Side-chain replacements in a minibinder against the mRNA interferase RelE

Target, RelE from the Terrabacteria group: MNYKLSFIKEAIQDYKALDGSQRKIVDKALKRILINPLPNTEGGYGKPLSNLSDSKLAGLMKIKLKSSGLRIVYKLEKSDDEVLVIIIGARAESKVYKDAEKRVAKLED

Starting minibinder, 73 residues: MIIRIFLFPPIPSLSGDEDYLTYPFKIEIEDDDGRIRFVANLRVDVKKSSEPAAFLPAILERAKDAFDEYWAQ

The predicted pose of the binder on its target:
């Protein structure tokens, strides 16, 4: 389990905005993801954002941190052994999908 | 831009303290053009008795300091 842990710029800003208690919760969750980034259908913790293989959201997972209301969205790049963090923070379910699409689209430019 | 943190297996503490492990890691900062603009090889020392996840907060804290230095120039 030697995945790289990567952050897009927006995710770094998300992480820096956390208060101390939120950061502790997020750090623990990131460790869980790094140990096992697989989707929940394959023994991991991540919930896929899309089941469609040709969607722009393909490969993206989310973990909801129930007690805090925080979510982490990450992209799993198995071919590169990379976990790319896209979003950290509290967001309504529909906004999570919109924000994820927006941030991923910027990576392709 | 993307910050990549490469995690390596821990090694015996470089200070020789048997209660600690050294966790080497590498940071790369990739700009929007896909070029690597910053590389640093870093390490943190973490007590063996710490909770199993303790190495990651230590690495992330050290990585944040390196990023802040890069951003400030």
């Amino acid at each position: 389990m030697n995945y790289k842990l990567s952050f897009i710029k927006e995710a770094i800003q998300d992480y820096k905005a956390l208060d101390g208690s939120q950061r502790k919760i997020v750090d623990k969750a990131l460790k869980r993801i790094l140990i096992n980034p697989l989707p929940n259908t394959e023994g991991g913790y991540g919930k896929p954002l899309s089941n469609l293989s040709d969607s722009k959201l393909a490969g993206l997972m989310k973990i909801k941190l129930k007690s805090s209301g925080l979510r982490i969205v990450y992209k799993l790049e198995k071919s590169d052994d990379e976990v790319l963090v896209i979003i950290i923070g509290a967001r309504a379910e529909s906004k999570v999908y919109k924000d994820a699409e927006k941030r991923v689209a910027k990576l392709e430019d | 831009m993307i910050i990549r943190i490469f995690l390596f297996p821990p090694i015996p503490s470089l200070s020789g303290d048997e209660d600690y492990l050294t966790y080497p890691f590498k940071i790369e900062i990739e700009d929007d053009d896909g070029r690597i603009r910053f590389v640093a090889n870093l390490r943190v020392d973490v007590k063996k008795s710490s909770e199993p996840a303790a190495f990651l907060p230590a690495i992330l804290e050290r990585a944040k300091d390196a990023f802040d230095e890069y951003w400030a120039q």

The site comprised a strand of RelE, Lys4 to Ile8, and an adjacent helical surface where hydrophobic residues lay among charged ones. The binder's first strand paired with the target strand, while its first helix rested against target Phe7, Ile12, Asp27, Leu30 and Lys31. All structures and binding effects described here came from computation rather than measurement. Each trial was built on and compared with the best design so far, termed the current lead.

Trial 1. The predicted affinity of the I5K/A53D/D68E variant fell sharply. In the starting binder, strand residue Ile5 had paired with and packed against target Leu5, loop residue Ala53 had touched target Lys31, and helix residue Asp68 had formed a salt bridge with target Lys16. The variant could not be placed reliably. A charge at hydrophobic position 5 was a plausible cause, although no replacement was tested alone.

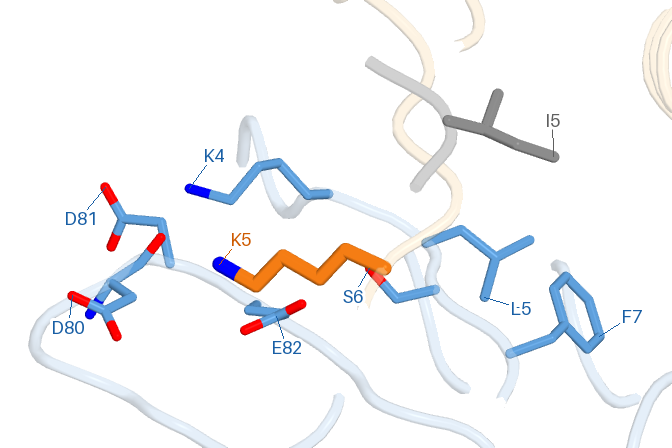
I5K overlaid on the earlier design's pose, with the old side chain gray, the new one orange and target residues, including Leu5 and Phe7, blue. The close-ups each come from a single predicted structure, whose polar contacts are dashed; the discussion ignores those that don't recur across predictions.

Trial 2. With P52D in place, the binder was predicted to outbind the starting design. Loop residue Pro52 had only grazed target Lys31, whereas aspartate made a salt bridge and a backbone hydrogen bond with it. These gains apparently outweighed the loss of packing between binder Ile5 and target Leu5. The variant became the current lead.

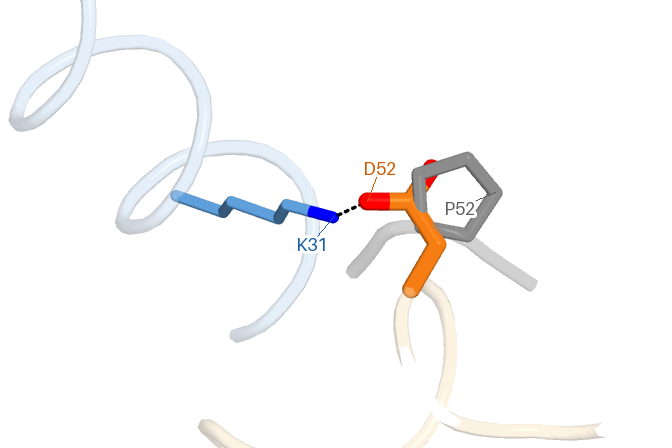
P52D beside target Lys31.

Trial 3. Modelled affinity was severely compromised by S49T/P57G/L60Q. In the binder helix, Pro57 had rested on target Asp27, and Leu60 on target Phe7 and Tyr15; loop residue Ser49 had no lasting contact. No dependable complex emerged. Polar glutamine may have suited the aromatic patch poorly, and glycine may have loosened the helix.

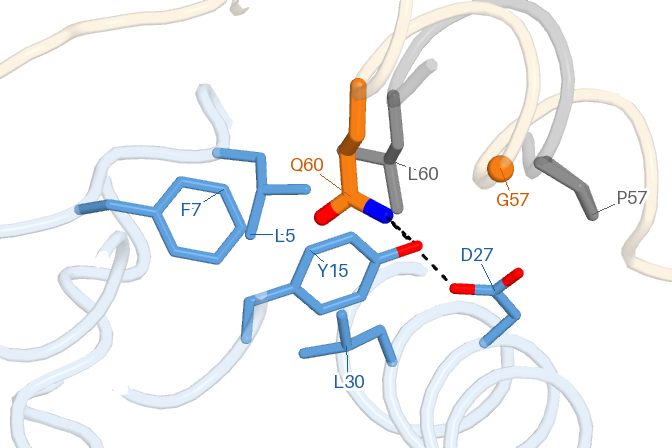
L60Q and P57G with target Phe7, Tyr15 and Asp27.

Trial 4. Introducing R4E/E61L lowered predicted binding. Binder Arg4 had lain against target Ser6 and formed a salt bridge with target Glu82, so glutamate brought like charges together. On the binder helix, leucine gave up the salt bridge from Glu61 to target Arg23, and Phe55 lost its packing against target Lys31. Charge repulsion probably contributed.

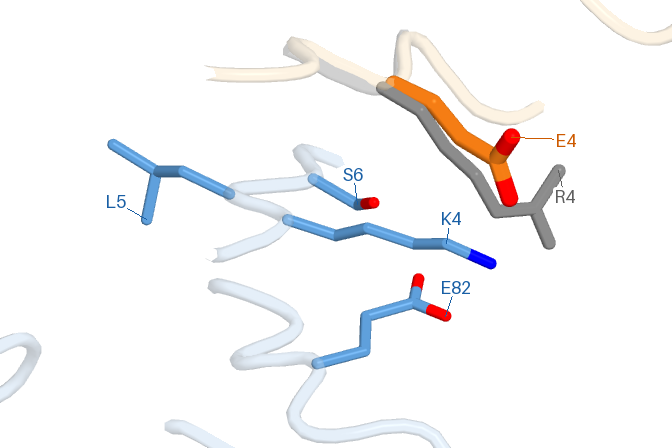
R4E with target Ser6 and Glu82.

Trial 5. According to the prediction, R4W/L60R/E61K made the binder far worse at holding the target. The original side chains had supplied salt bridges to target Glu82 and Arg23 and packing against target Phe7 and Tyr15. The variant's position was uncertain, but new positive charges facing the aromatic patch and target Arg23 were likely unfavorable.

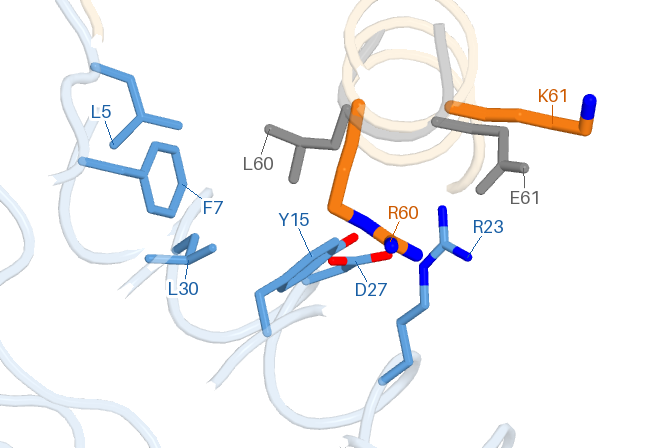
L60R and E61K overlaid on the earlier design's pose, near target Phe7, Tyr15 and Arg23.

Trial 6. The computed affinity of the P57F/K64F variant increased greatly. On the binder helix, Lys64 had leaned on target Lys16, whereas Phe64 settled against target Phe7, Ile12 and Tyr15. Position 57 exchanged contact with target Asp27 for packing and a backbone hydrogen bond with target Arg23. Among other shifts, binder Ile2 gained contact with target Leu84, and binder Glu61 lost its salt bridge. Fuller coverage of the hydrophobic patch was a likely explanation, though the two contributions were not separated. Both replacements were carried forward.

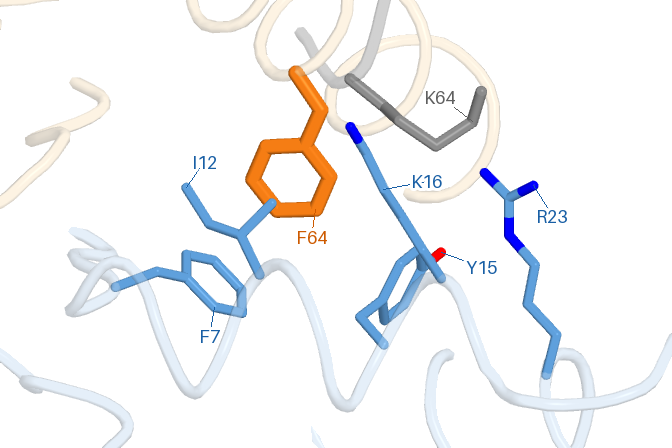
K64F with target Phe7, Ile12, Tyr15 and Lys16.

Trial 7. With A53W/F55W in place, the binder was expected to underperform the current lead. Trp53 kept alanine's contacts with target Asp27 and Lys28 and added Lys24, while Trp55, like phenylalanine, lay against target Lys31. However, binder Asp52 lost its backbone hydrogen bond, and binder Phe67 its contact with target Lys9. The larger rings may have disturbed the fit.

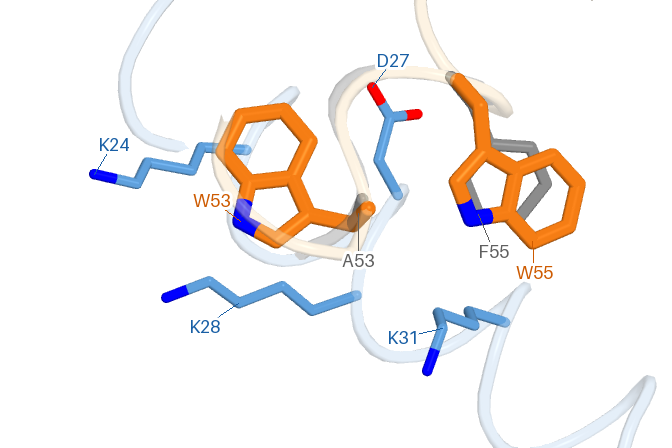
A53W and F55W with target Lys24, Asp27, Lys28 and Lys31.

Trial 8. Predicted affinity was compromised by D52W. Tryptophan spread over target Lys28, Lys31 and Ile35 and kept the backbone hydrogen bond, but forfeited the salt bridge to Lys31. Complementary charge seemed more valuable in this loop than extra surface.

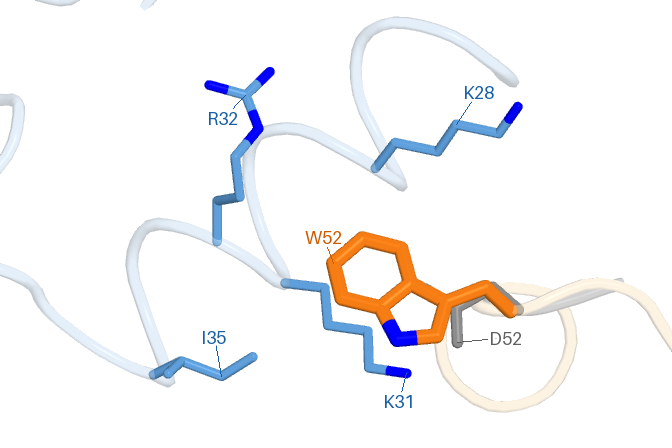
D52W with target Lys28, Lys31 and Ile35.

Trial 9. Introducing I5M/D52E/F57L greatly lowered computed binding. Met5 and Glu52 preserved their predecessors' contacts, and Leu57 still touched target Arg23, though without the hydrogen bond. Binder Ile2 and Phe67 lost their packing against target Leu84 and Lys9, respectively. These modest changes did not readily explain so large a drop.

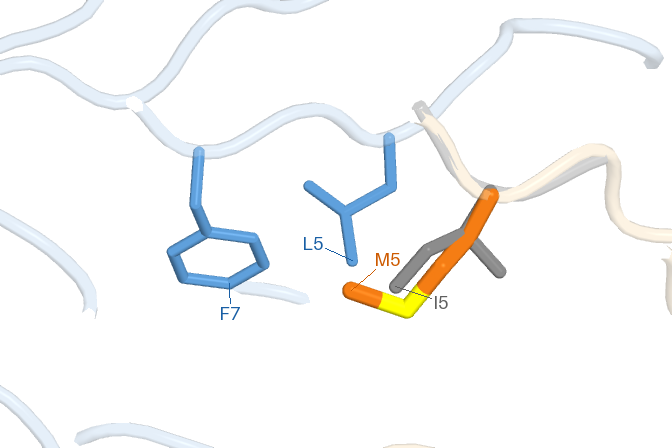
I5M with target Leu5 and Phe7.

Trial 10. In the prediction, I2L made the binder no better or worse at holding the target. Strand residue Ile2 had packed against target Leu84 and Leu107, whereas leucine only brushed target Phe7, Ile8 and Leu84. Close packing here appeared dispensable, but the current lead was kept.

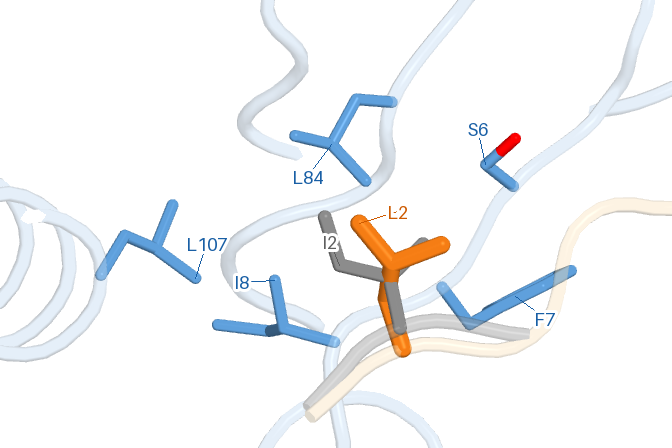
I2L with target Ile8, Leu84 and Leu107.

Trial 11. The predicted affinity of the M1Q/R4K variant was maintained. Gln1 kept the backbone hydrogen bond to target Lys9 and added packing there. Binder Lys4 lay against target Ser6, giving up arginine's contacts with target Lys4 and Glu82, which suggested that the salt bridge was not essential. Neither replacement was retained.

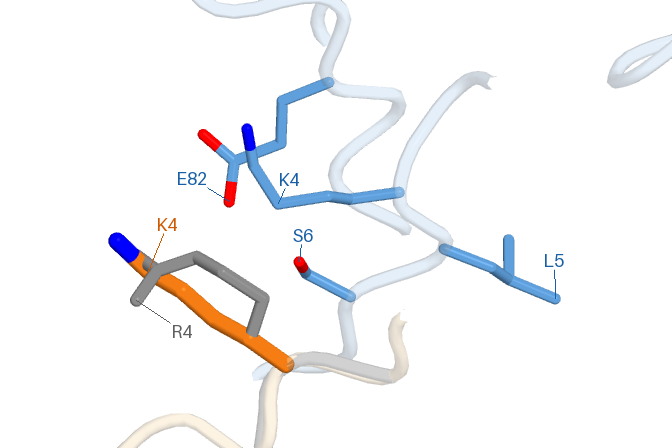
R4K with target Lys4, Ser6 and Glu82.

Trial 12. With F57Y in place, the modelled binder roughly matched the current lead. Tyrosine reproduced phenylalanine's packing and backbone hydrogen bond with target Arg23, so its hydroxyl seemed to add little. Phe57 stayed.

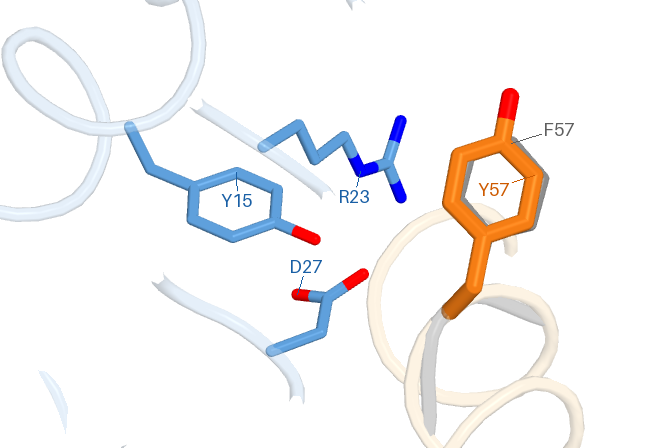
F57Y with target Tyr15, Arg23 and Asp27.

Trial 13. Computed affinity was essentially unaltered by R4K/F57Y/E61M. Binder Lys4 lacked the salt bridge to target Glu82, Tyr57 kept only the packing against target Arg23, and Met61 traded a marginal contact with that arginine for one with target Tyr15. Binder Asp52 also lost its backbone hydrogen bond, so that loss alone was unlikely to explain trial 7. The current lead was unchanged.

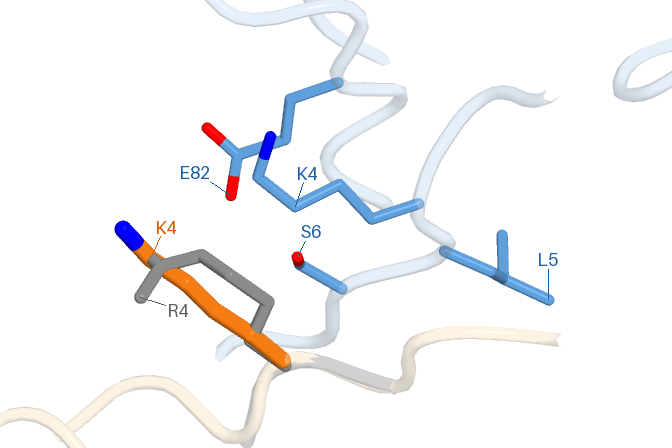
R4K near target Leu5, Ser6 and Glu82.

Trial 14. Introducing R4K/I5V/D32I reduced predicted binding. Here binder Lys4 kept the salt bridge to target Glu82, and loop residue Ile32 packed against target Leu107 and Asp109, where aspartate had made little contact. Val5 preserved strand pairing but no longer reached target Phe7. Because R4K had been tolerated in other combinations, the shorter valine was a reasonable suspect, although D32I could not be excluded.

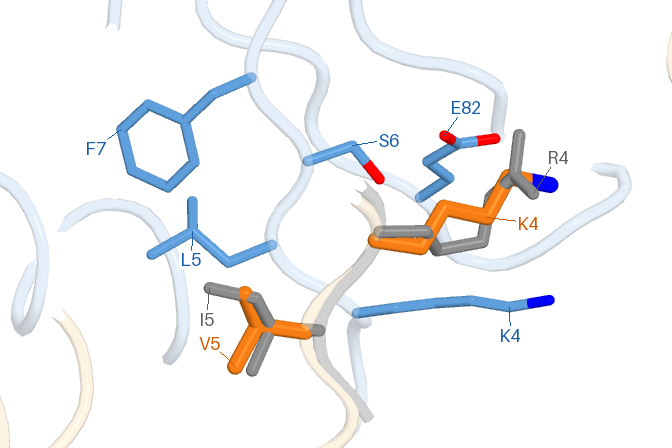
R4K and I5V with target Leu5, Phe7 and Glu82.

Trial 15. According to the prediction, I3L/E51Q/W71L made the binder better at holding the target. Strand residue Leu3 kept the backbone pairing with target Phe7 and packing against target Ile12, but lost isoleucine's packing against Phe7. Loop position 51 gave up a faint contact with target Lys24. On the helix, Leu71 grazed target Lys9, whereas tryptophan had no persistent contact in the current lead. The contacts did not explain the gain. All three replacements were carried forward.

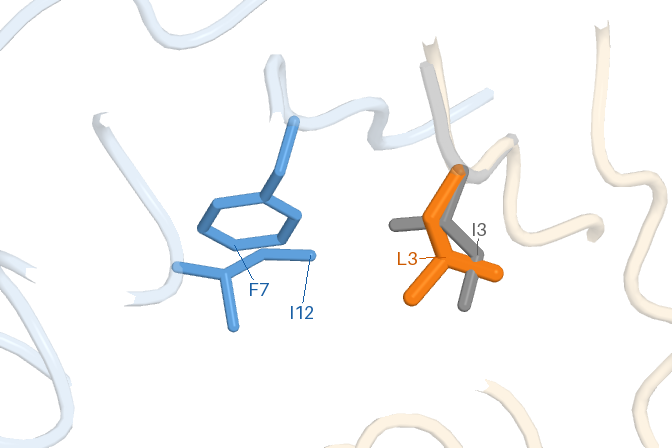
I3L with target Phe7 and Ile12.

Trial 16. The modelled affinity of the I5F/L71Y variant decreased steeply. Phe5 retained strand pairing and touched target Leu5 as well as Phe7, while Tyr71 found no stable partner on the target. Binder Phe64 lost its packing against target Phe7, as did binder Phe67 against target Lys9. The ring at position 5 may have crowded the helix away from the patch.

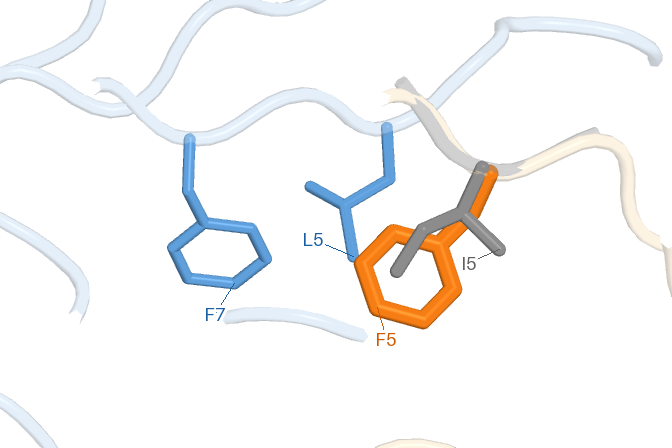
I5F with target Leu5 and Phe7.

The best design overall was that of trial 15. It carried I3L/E51Q/P52D/P57F/K64F/W71L, had a confidently modelled interface and was predicted to bind far better than the start.

Final sequence: MILRIFLFPPIPSLSGDEDYLTYPFKIEIEDDDGRIRFVANLRVDVKKSSQDAAFLFAILERAFDAFDEYLAQ

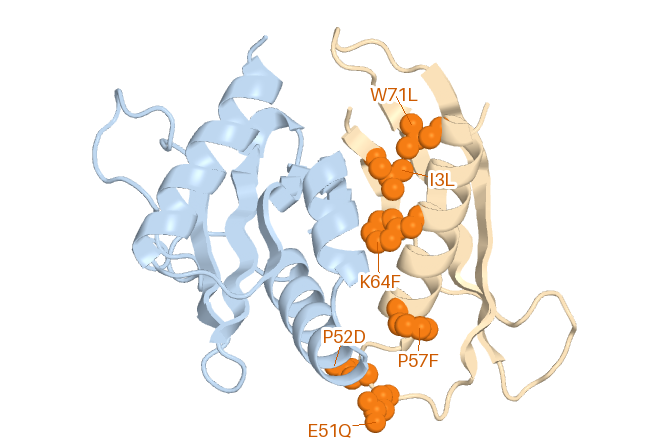
The final complex, with RelE pale blue, the binder pale orange and side chains that differ from the start as orange spheres.

Overall, the predictions favored a binder that paired with RelE through the backbone at positions 1, 3 and 5 and covered target Phe7, Ile12 and Tyr15 with hydrophobic side chains: Leu3, Ile5, Leu60, Phe64 and Phe67. Binder Leu7 and Leu56 extended this surface to target Leu34 and Leu30. Around it, they favored aspartate at position 52 facing target Lys31, phenylalanine or tyrosine at 57 against target Arg23, and arginine or lysine at 4 near target Glu82. They disfavored tryptophan at 52. On the less direct evidence of combined replacements, they also disfavored an acid at 4, departures from isoleucine at 5, polar or charged residues at 60, and paired tryptophans at 53 and 55.